The starting design was a 65-residue helical minibinder, modelled against an Activator of Hsp90 ATPase homologue 1/2-like C-terminal domain-containing protein.

Target sequence: MNQNLILKKNISIQAPIAKVWNGLIDPEIIKLYLYGTQTISDWKEGSSIVFTGVWEGKEYKDHGTILKLEKEKIFRYNYWSRFSGVPDIPENYSILTFELKSEGIFTSLSLTQENFPNQTSYEHSDGGWDHALKILKDLLEK

Starting design: SVKDEVIRTIEKIEKKVGKASPVLQRQFEEHKNAFLDNDDLTDEEMENILWLLLYVSRDIAIEAQ

Predicted structure:
Amino acid sequence: MNQNLILKKNISIQAPIAKVWNGLIDPEIIKLYLYGTQTISDWKEGSSIVFTGVWEGKEYKDHGTILKLEKEKIFRYNYWSRFSGVPDIPENYSILTFELKSEGIFTSLSLTQENFPNQTSYEHSDGGWDHALKILKDLLEK
Amino acid sequence: SVKDEVIRTIEKIEKKVGKASPVLQRQFEEHKNAFLDNDDLTDEEMENILWLLLYVSRDIAIEAQ
């Protein structure tokens, strides 16, 4: 696997940090910027997190484990995607980290994704998060 | 069958990929050729290619929005 592929995104959102945090962990908001994806979790460190939906008549069920969850600071999970074309084994999981920091009337959101199983997954996430984060920013600044 | 699903998915993407970004066009060609250039694929390997193709298909739809 190509573990040298690291994705980093940074955005500034004109919204309170609590509102931005809620956008990261509220399944109804997640659905809006992740294209209808249903998110299911107990929202505790060590709990599973599942992202499910239907595309072209096929059900997908991406999943992982919450590794760190500190309210209004950091949300980290590992993640395997049905779309990745690789087996569901630990070395094929990527790791996503969201970090929030209050900066005056803005909230800084940093996303890092690493340990991609292949180039296709990296490229999808790179473009996909650009679109998703734009939608999230627009939703939260209303 | 998985093979039939791969073929149908390739055909659907071919109708719309010409307007997709160069990255998506390259990904499509790579996955299509992995299927077309190998007569010995197992069902599991074809399923993996199918999901890679579905990934491209979803990204094309997102770009078009």

Helix 3 supplied most of the interface. Its Trp51, Leu54, Tyr55 and Arg58 lay across an aromatic surface that included the target's Trp55, Tyr60, Phe83 and His124, while helices 1 and 2 added salt bridges. Both chains have a residue 55, so the two need keeping apart.

Nothing was measured in a lab: the structures were predicted, and each effect was judged by the prediction model's interface score. Every mutant was compared with its parent, the best design up to that point.

## Mutant 1: Tyr55→Trp/Val56→Ile

In helix 3, binder Tyr55 rested against target Phe83 and His124, while Val56 had no lasting contact with the target. The mutant was predicted to bind more tightly and became the parent. The binder's new Trp55 kept the tyrosine's partners, also reached target Ser81, Ser84, Thr120 and Ser121, and hydrogen-bonded to His124. Nearby, binder Ser57 gained a hydrogen bond to target Trp55. Since Ile56 stayed off the target, the larger ring probably explained the gain, though this pair alone could not establish that.

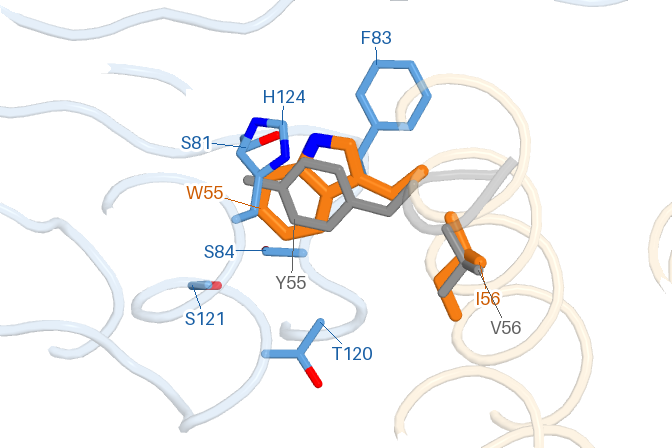
Tyr55→Trp/Val56→Ile near target Phe83, Thr120 and His124, with old side chains in gray, new ones in orange and target residues in blue. Throughout, dashed lines are the polar contacts of just the one model drawn; some don't hold up in repeat predictions, and the text doesn't count them.

## Mutant 2: Val23→His/His31→Asn

On helix 2, Val23 leaned on target Glu123 and His31 hydrogen-bonded to target Thr120. The predicted effect was negative. Both new side chains only grazed those partners, and binder Trp55 lost touch with Thr120. The original shapes seemed to fit this target helix better.

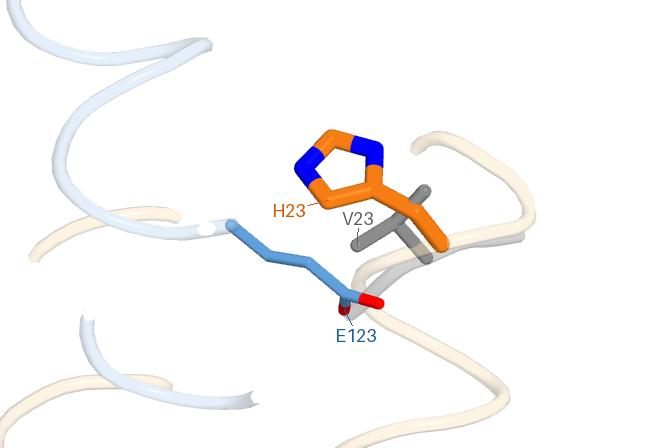
Val23→His beside target Glu123.

## Mutant 3: Asn48→Ser

Asn48 of helix 3 sat against Gly85 in a target loop. By the score, serine was about equivalent, and the parent was retained. Ser48 kept the contact and added a hydrogen bond to the glycine's backbone. Such a bond may bring little net benefit, because its partners must first give up bonds to water.

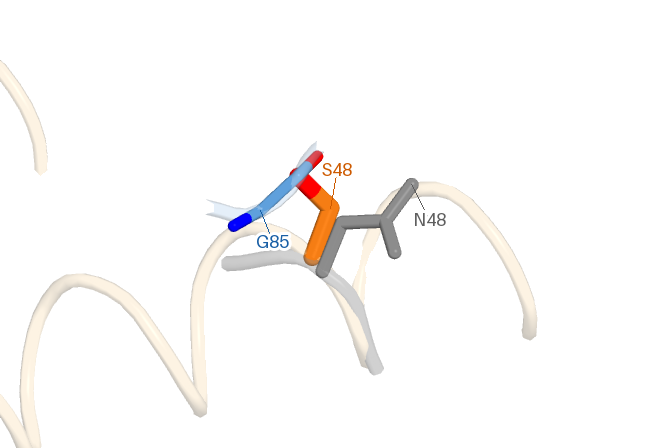
Asn48→Ser next to target Gly85.

## Mutant 4: Glu47→Asp

Glu47, in helix 3, formed a salt bridge with target Arg82. The replacement was superior by the score and was carried forward. Asp47 made the same bridge, so the contacts did not explain the gain. Possibly the shorter side chain lost less freedom of movement on pairing.

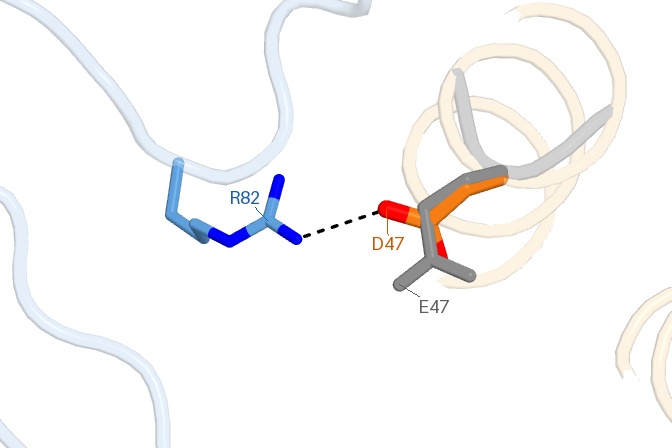
Glu47→Asp with target Arg82.

## Mutant 5: Ile62→Gln

Near the end of helix 3, Ile62 nestled against target Tyr35 and His131. This mutant was predicted to bind far more weakly. Gln62 still touched both rings and even hydrogen-bonded to His131, while binder Gln27 gained a bond to target His124. However, binder Trp55 lost its own bond to His124 and its contacts with Ser81 and Thr120. A polar amide was probably a poor substitute for a branched hydrocarbon, with consequences further along the helix.

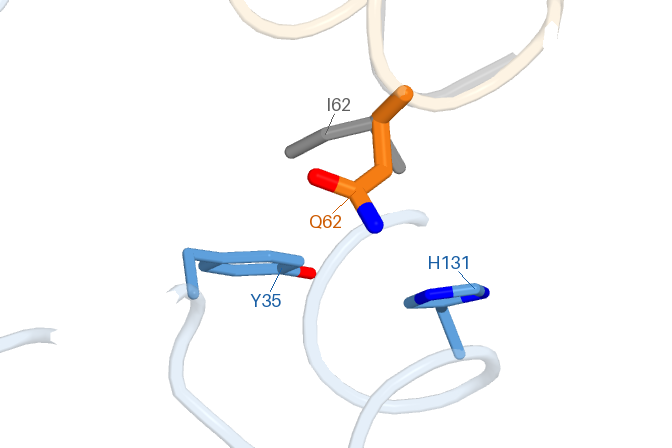
Ile62→Gln alongside target Tyr35 and His131.

## Mutant 6: Trp55→Ser

Binder Trp55 spanned the target's Phe83 loop and His124 helix. With serine there, the design was inferior by the score. Ser55 reached only Phe83. Binder Leu54 and Ser57 also lost their hydrogen bonds to target Trp55, with Ser57 bonding to target Glu56 instead. The small side chain presumably left empty the space that the indole ring had filled.

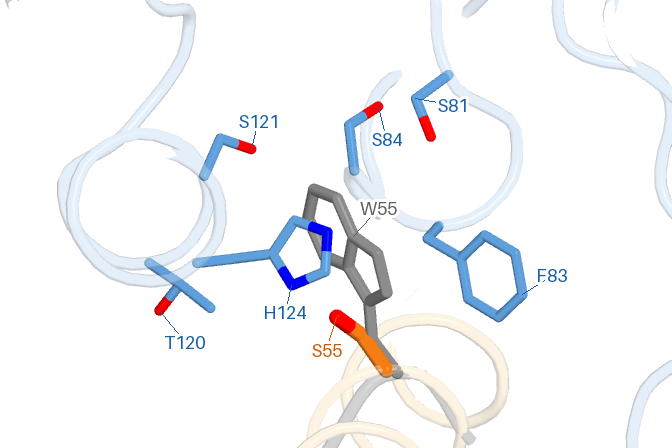
Binder Trp55→Ser among target Ser81, Phe83, Ser84, Thr120, Ser121 and His124.

## Mutant 7: Leu52→Ala/Ile62→Gly

Within helix 3, Leu52 covered target Ser84, Gly85 and Thr120, and Ile62 met target Tyr35 and His131. The predicted effect was strongly negative. Ala52 traded the leucine's packing for a hydrogen bond between its backbone and that of target Phe83, and Gly62 hardly reached either ring. Lost hydrophobic surface and glycine's low helix propensity were plausible causes, though the cost could not be divided between the replacements.

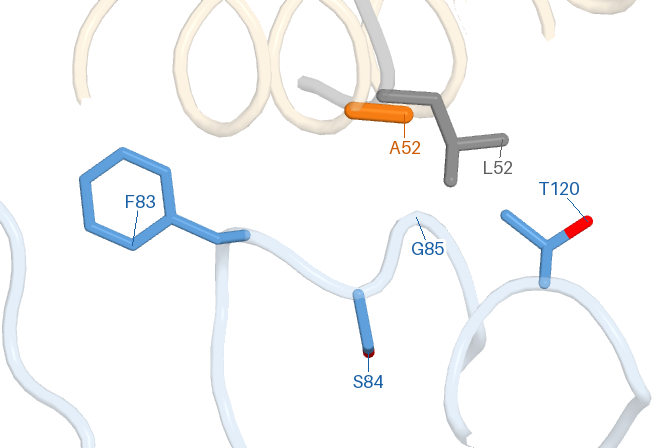
Leu52→Ala with target Phe83, Ser84, Gly85 and Thr120.

## Mutant 8: Trp55→Tyr/Asp59→Gly

Binder Trp55 and Asp59, a helical turn apart, each touched and hydrogen-bonded to target His124. Weaker binding was predicted for the double mutant. Tyr55 retained only its packing with target Phe83 and His124, and Gly59 merely brushed the histidine. The loss of both hydrogen bonds to His124 likely contributed.

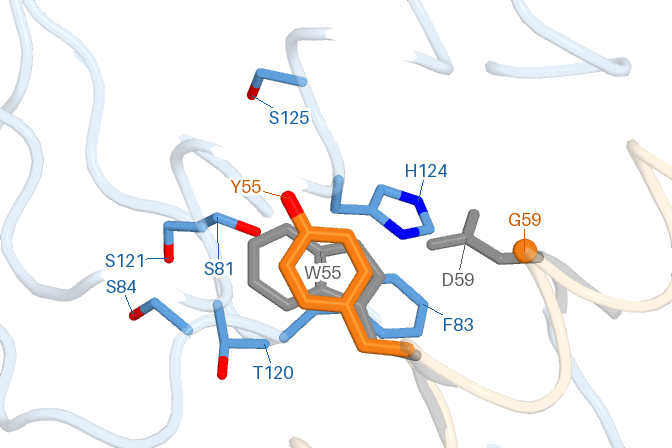
Binder Trp55→Tyr/Asp59→Gly near target Phe83, His124 and Ser125.

## Mutant 9: Asp47→Gln

The parent's Asp47 was paired with target Arg82. Glutamine proved inferior by the score. It found no stable partner, and the contacts of binder Leu54 with target Glu56 and binder Ser57 with target Trp55 disappeared. Since glutamate, of similar length, had made the salt bridge, the missing negative charge was the likely problem.

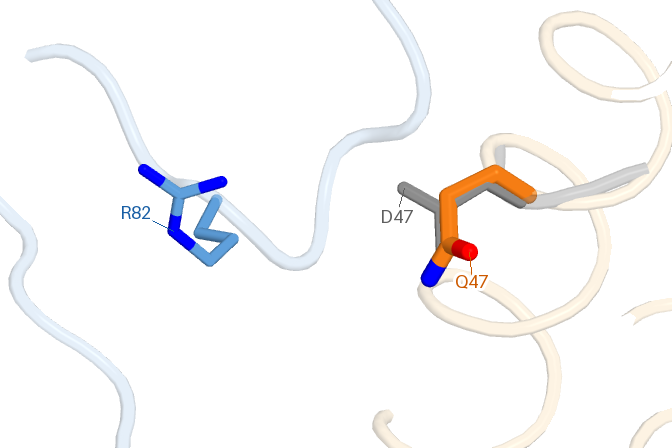
Asp47→Gln beside target Arg82.

## Mutant 10: Arg26→Met/Ile62→Arg

Arg26 of helix 2 made a salt bridge to target Glu123, while binder Ile62 lay against target Tyr35 and His131. The mutant was far inferior by the score. Met26 did not engage the target, Arg62 kept only Tyr35, and other binder contacts with Glu123 and Thr120 fell away. Either replacement could have been costly, but the result fitted a preference for a hydrophobic side chain at position 62.

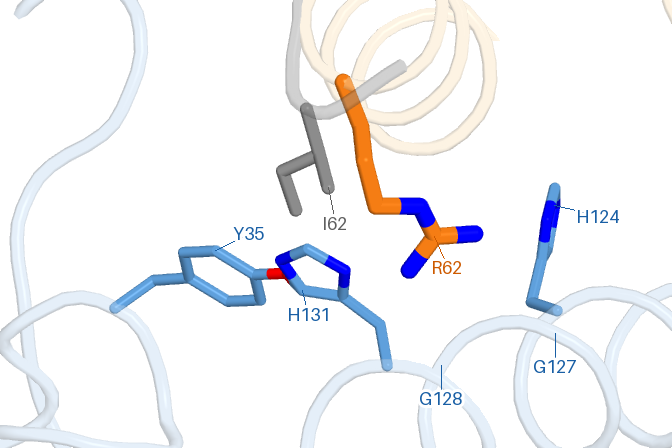
Ile62→Arg amid target Tyr35, His124, Gly127, Gly128 and His131.

## Mutant 11: Glu5→Trp

In helix 1, Glu5 formed an ion pair with target Lys58. Tryptophan had a negative predicted effect. Its ring lay against the lysine but could not complement the charge, suggesting that the salt bridge was worth more here than added bulk.

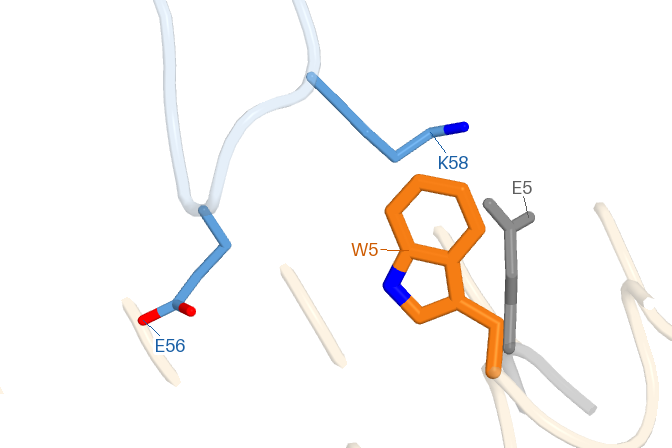
Glu5→Trp near target Glu56 and Lys58.

## Mutant 12: Arg58→Met

Arg58, in helix 3, rested on target Trp55 and hydrogen-bonded to target Tyr60. Tighter binding was predicted with methionine, and this mutant became the parent. Met58 gave up the hydrogen bond and fitted against target Trp55 and Phe83. A flexible, nonpolar side chain probably suited these rings while avoiding the cost of partly burying a charge.

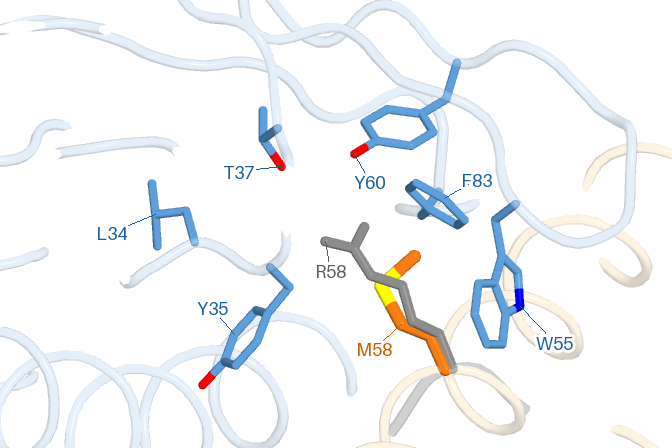
Arg58→Met among target Tyr35, Thr37, Trp55, Tyr60 and Phe83.

## Mutant 13: Trp55→Tyr

Binder Trp55 still contacted target Ser81, Phe83, Ser84, Thr120, Ser121 and His124. Returning to tyrosine gave a design predicted to bind more weakly. Tyr55 reached just Phe83 and His124, without the hydrogen bond. Because binder Ile56 remained, this comparison isolated the value of tryptophan, which likely came from its broader ring and well-placed hydrogen bond donor.

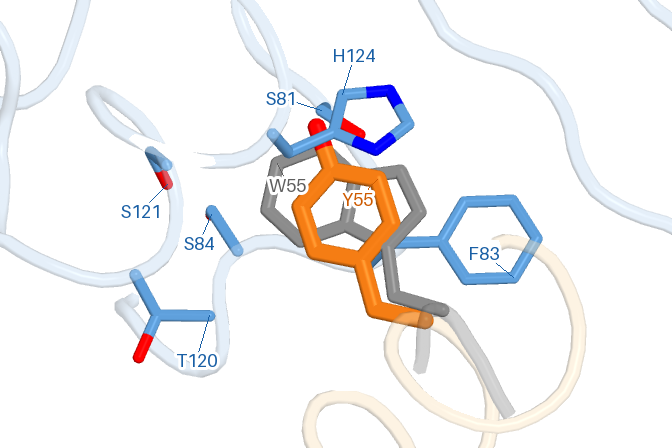
Binder Trp55→Tyr with target Ser81, Phe83, Ser84, Thr120, Ser121 and His124.

## Mutant 14: Lys12→His/Arg26→Tyr

Lys12 in helix 1 and Arg26 in helix 2 formed salt bridges with target Glu56 and Glu123, respectively. Together, the replacements had a negative predicted effect. His12 scarcely reached Glu56, Tyr26 had no consistent partner, and binder Gln27 lost its hydrogen bond to Glu123. Removing positive charges opposite these acids was the probable cause, although neither replacement was tested alone.

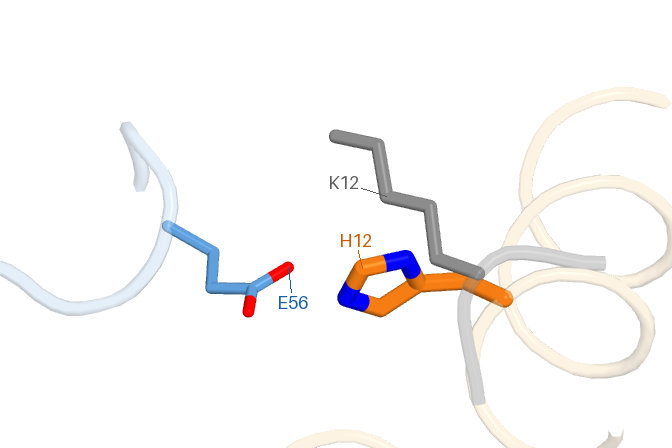
Lys12→His next to target Glu56.

## Mutant 15: Ser57→Thr/Asp59→Pro

From helix 3, Ser57 hydrogen-bonded to target Trp55 and Asp59 to target His124. Predicted binding was much weaker. Thr57 preserved its bond, but Pro59 no longer engaged the target, and binder Leu54 lost its packing with target Trp55 and Phe83. Proline was the likelier cause, since it lacks the backbone NH that a helix needs and may have distorted this stretch.

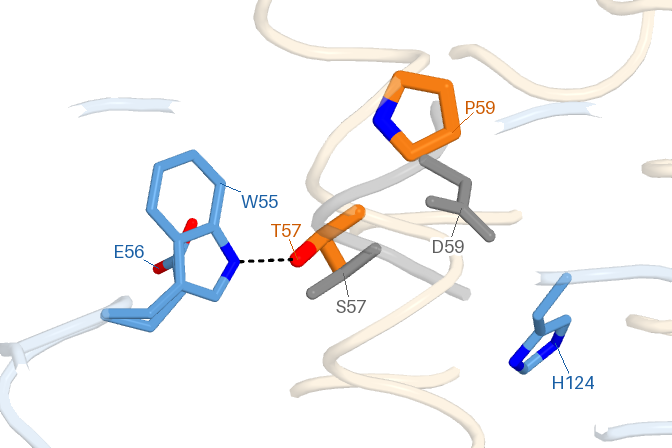
Ser57→Thr/Asp59→Pro near target Trp55, Glu56 and His124.

## Mutant 16: Asn48→Ser/Asp59→Ser

Binder Asn48 touched target Gly85, and binder Asp59 bonded to target His124. By the score, this pair was inferior to the parent. Ser48 again bonded to the Gly85 backbone, while Ser59 lost the histidine. Helix 2 contacts also shifted: His31 switched from target Thr120 to His124, and Glu30 came near the like-charged target Glu123. As Asn48→Ser had been neutral in an earlier parent, the loss of Asp59 probably mattered more.

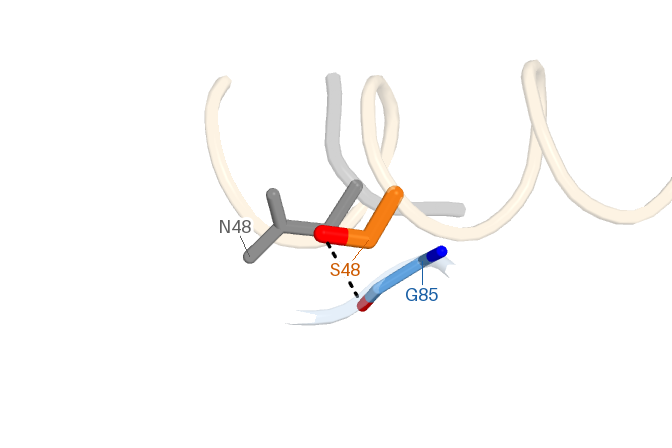
Asn48→Ser beside target Gly85.

## The final design

The best design overall was mutant 12, which carried Glu47→Asp/Tyr55→Trp/Val56→Ile/Arg58→Met. It was far superior to the starting design by the score, and its interface was predicted with confidence.

Final sequence: SVKDEVIRTIEKIEKKVGKASPVLQRQFEEHKNAFLDNDDLTDEEMDNILWLLLWISMDIAIEAQ

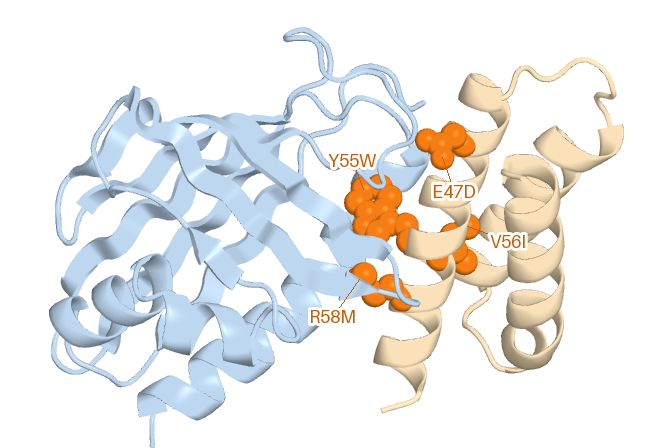
The whole final complex, with the target in pale blue, the binder in pale orange and side chains that differ from the start as orange spheres.

## What the predictions favored

The predictions favored an interface carried by large hydrophobic side chains on binder helix 3. Tryptophan at 55 did better than tyrosine or serine between target Phe83 and His124, and methionine at 58 did better than arginine against target Trp55. Isoleucine suited position 62, beside target Tyr35 and His131, and every mutant that replaced it fared much worse. Binder Trp51, Leu52 and Leu54 filled out this face, although none was varied alone.

Around that core, the preferred polar residues matched specific partners: an acid at 47, best as aspartate, for target Arg82, and aspartate at 59 for target His124. Designs also did better when binder Glu5, Lys12 and Arg26 stayed opposite target Lys58, Glu56 and Glu123, respectively, though the evidence for positions 12, 26 and 59 came from double mutants.

The predictions argued against shrinking the hydrophobic anchors, placing a polar or charged residue at 62, removing paired charges, and putting glycine or proline into helix 3. An extra hydrogen bond was not in itself a sign of a better design.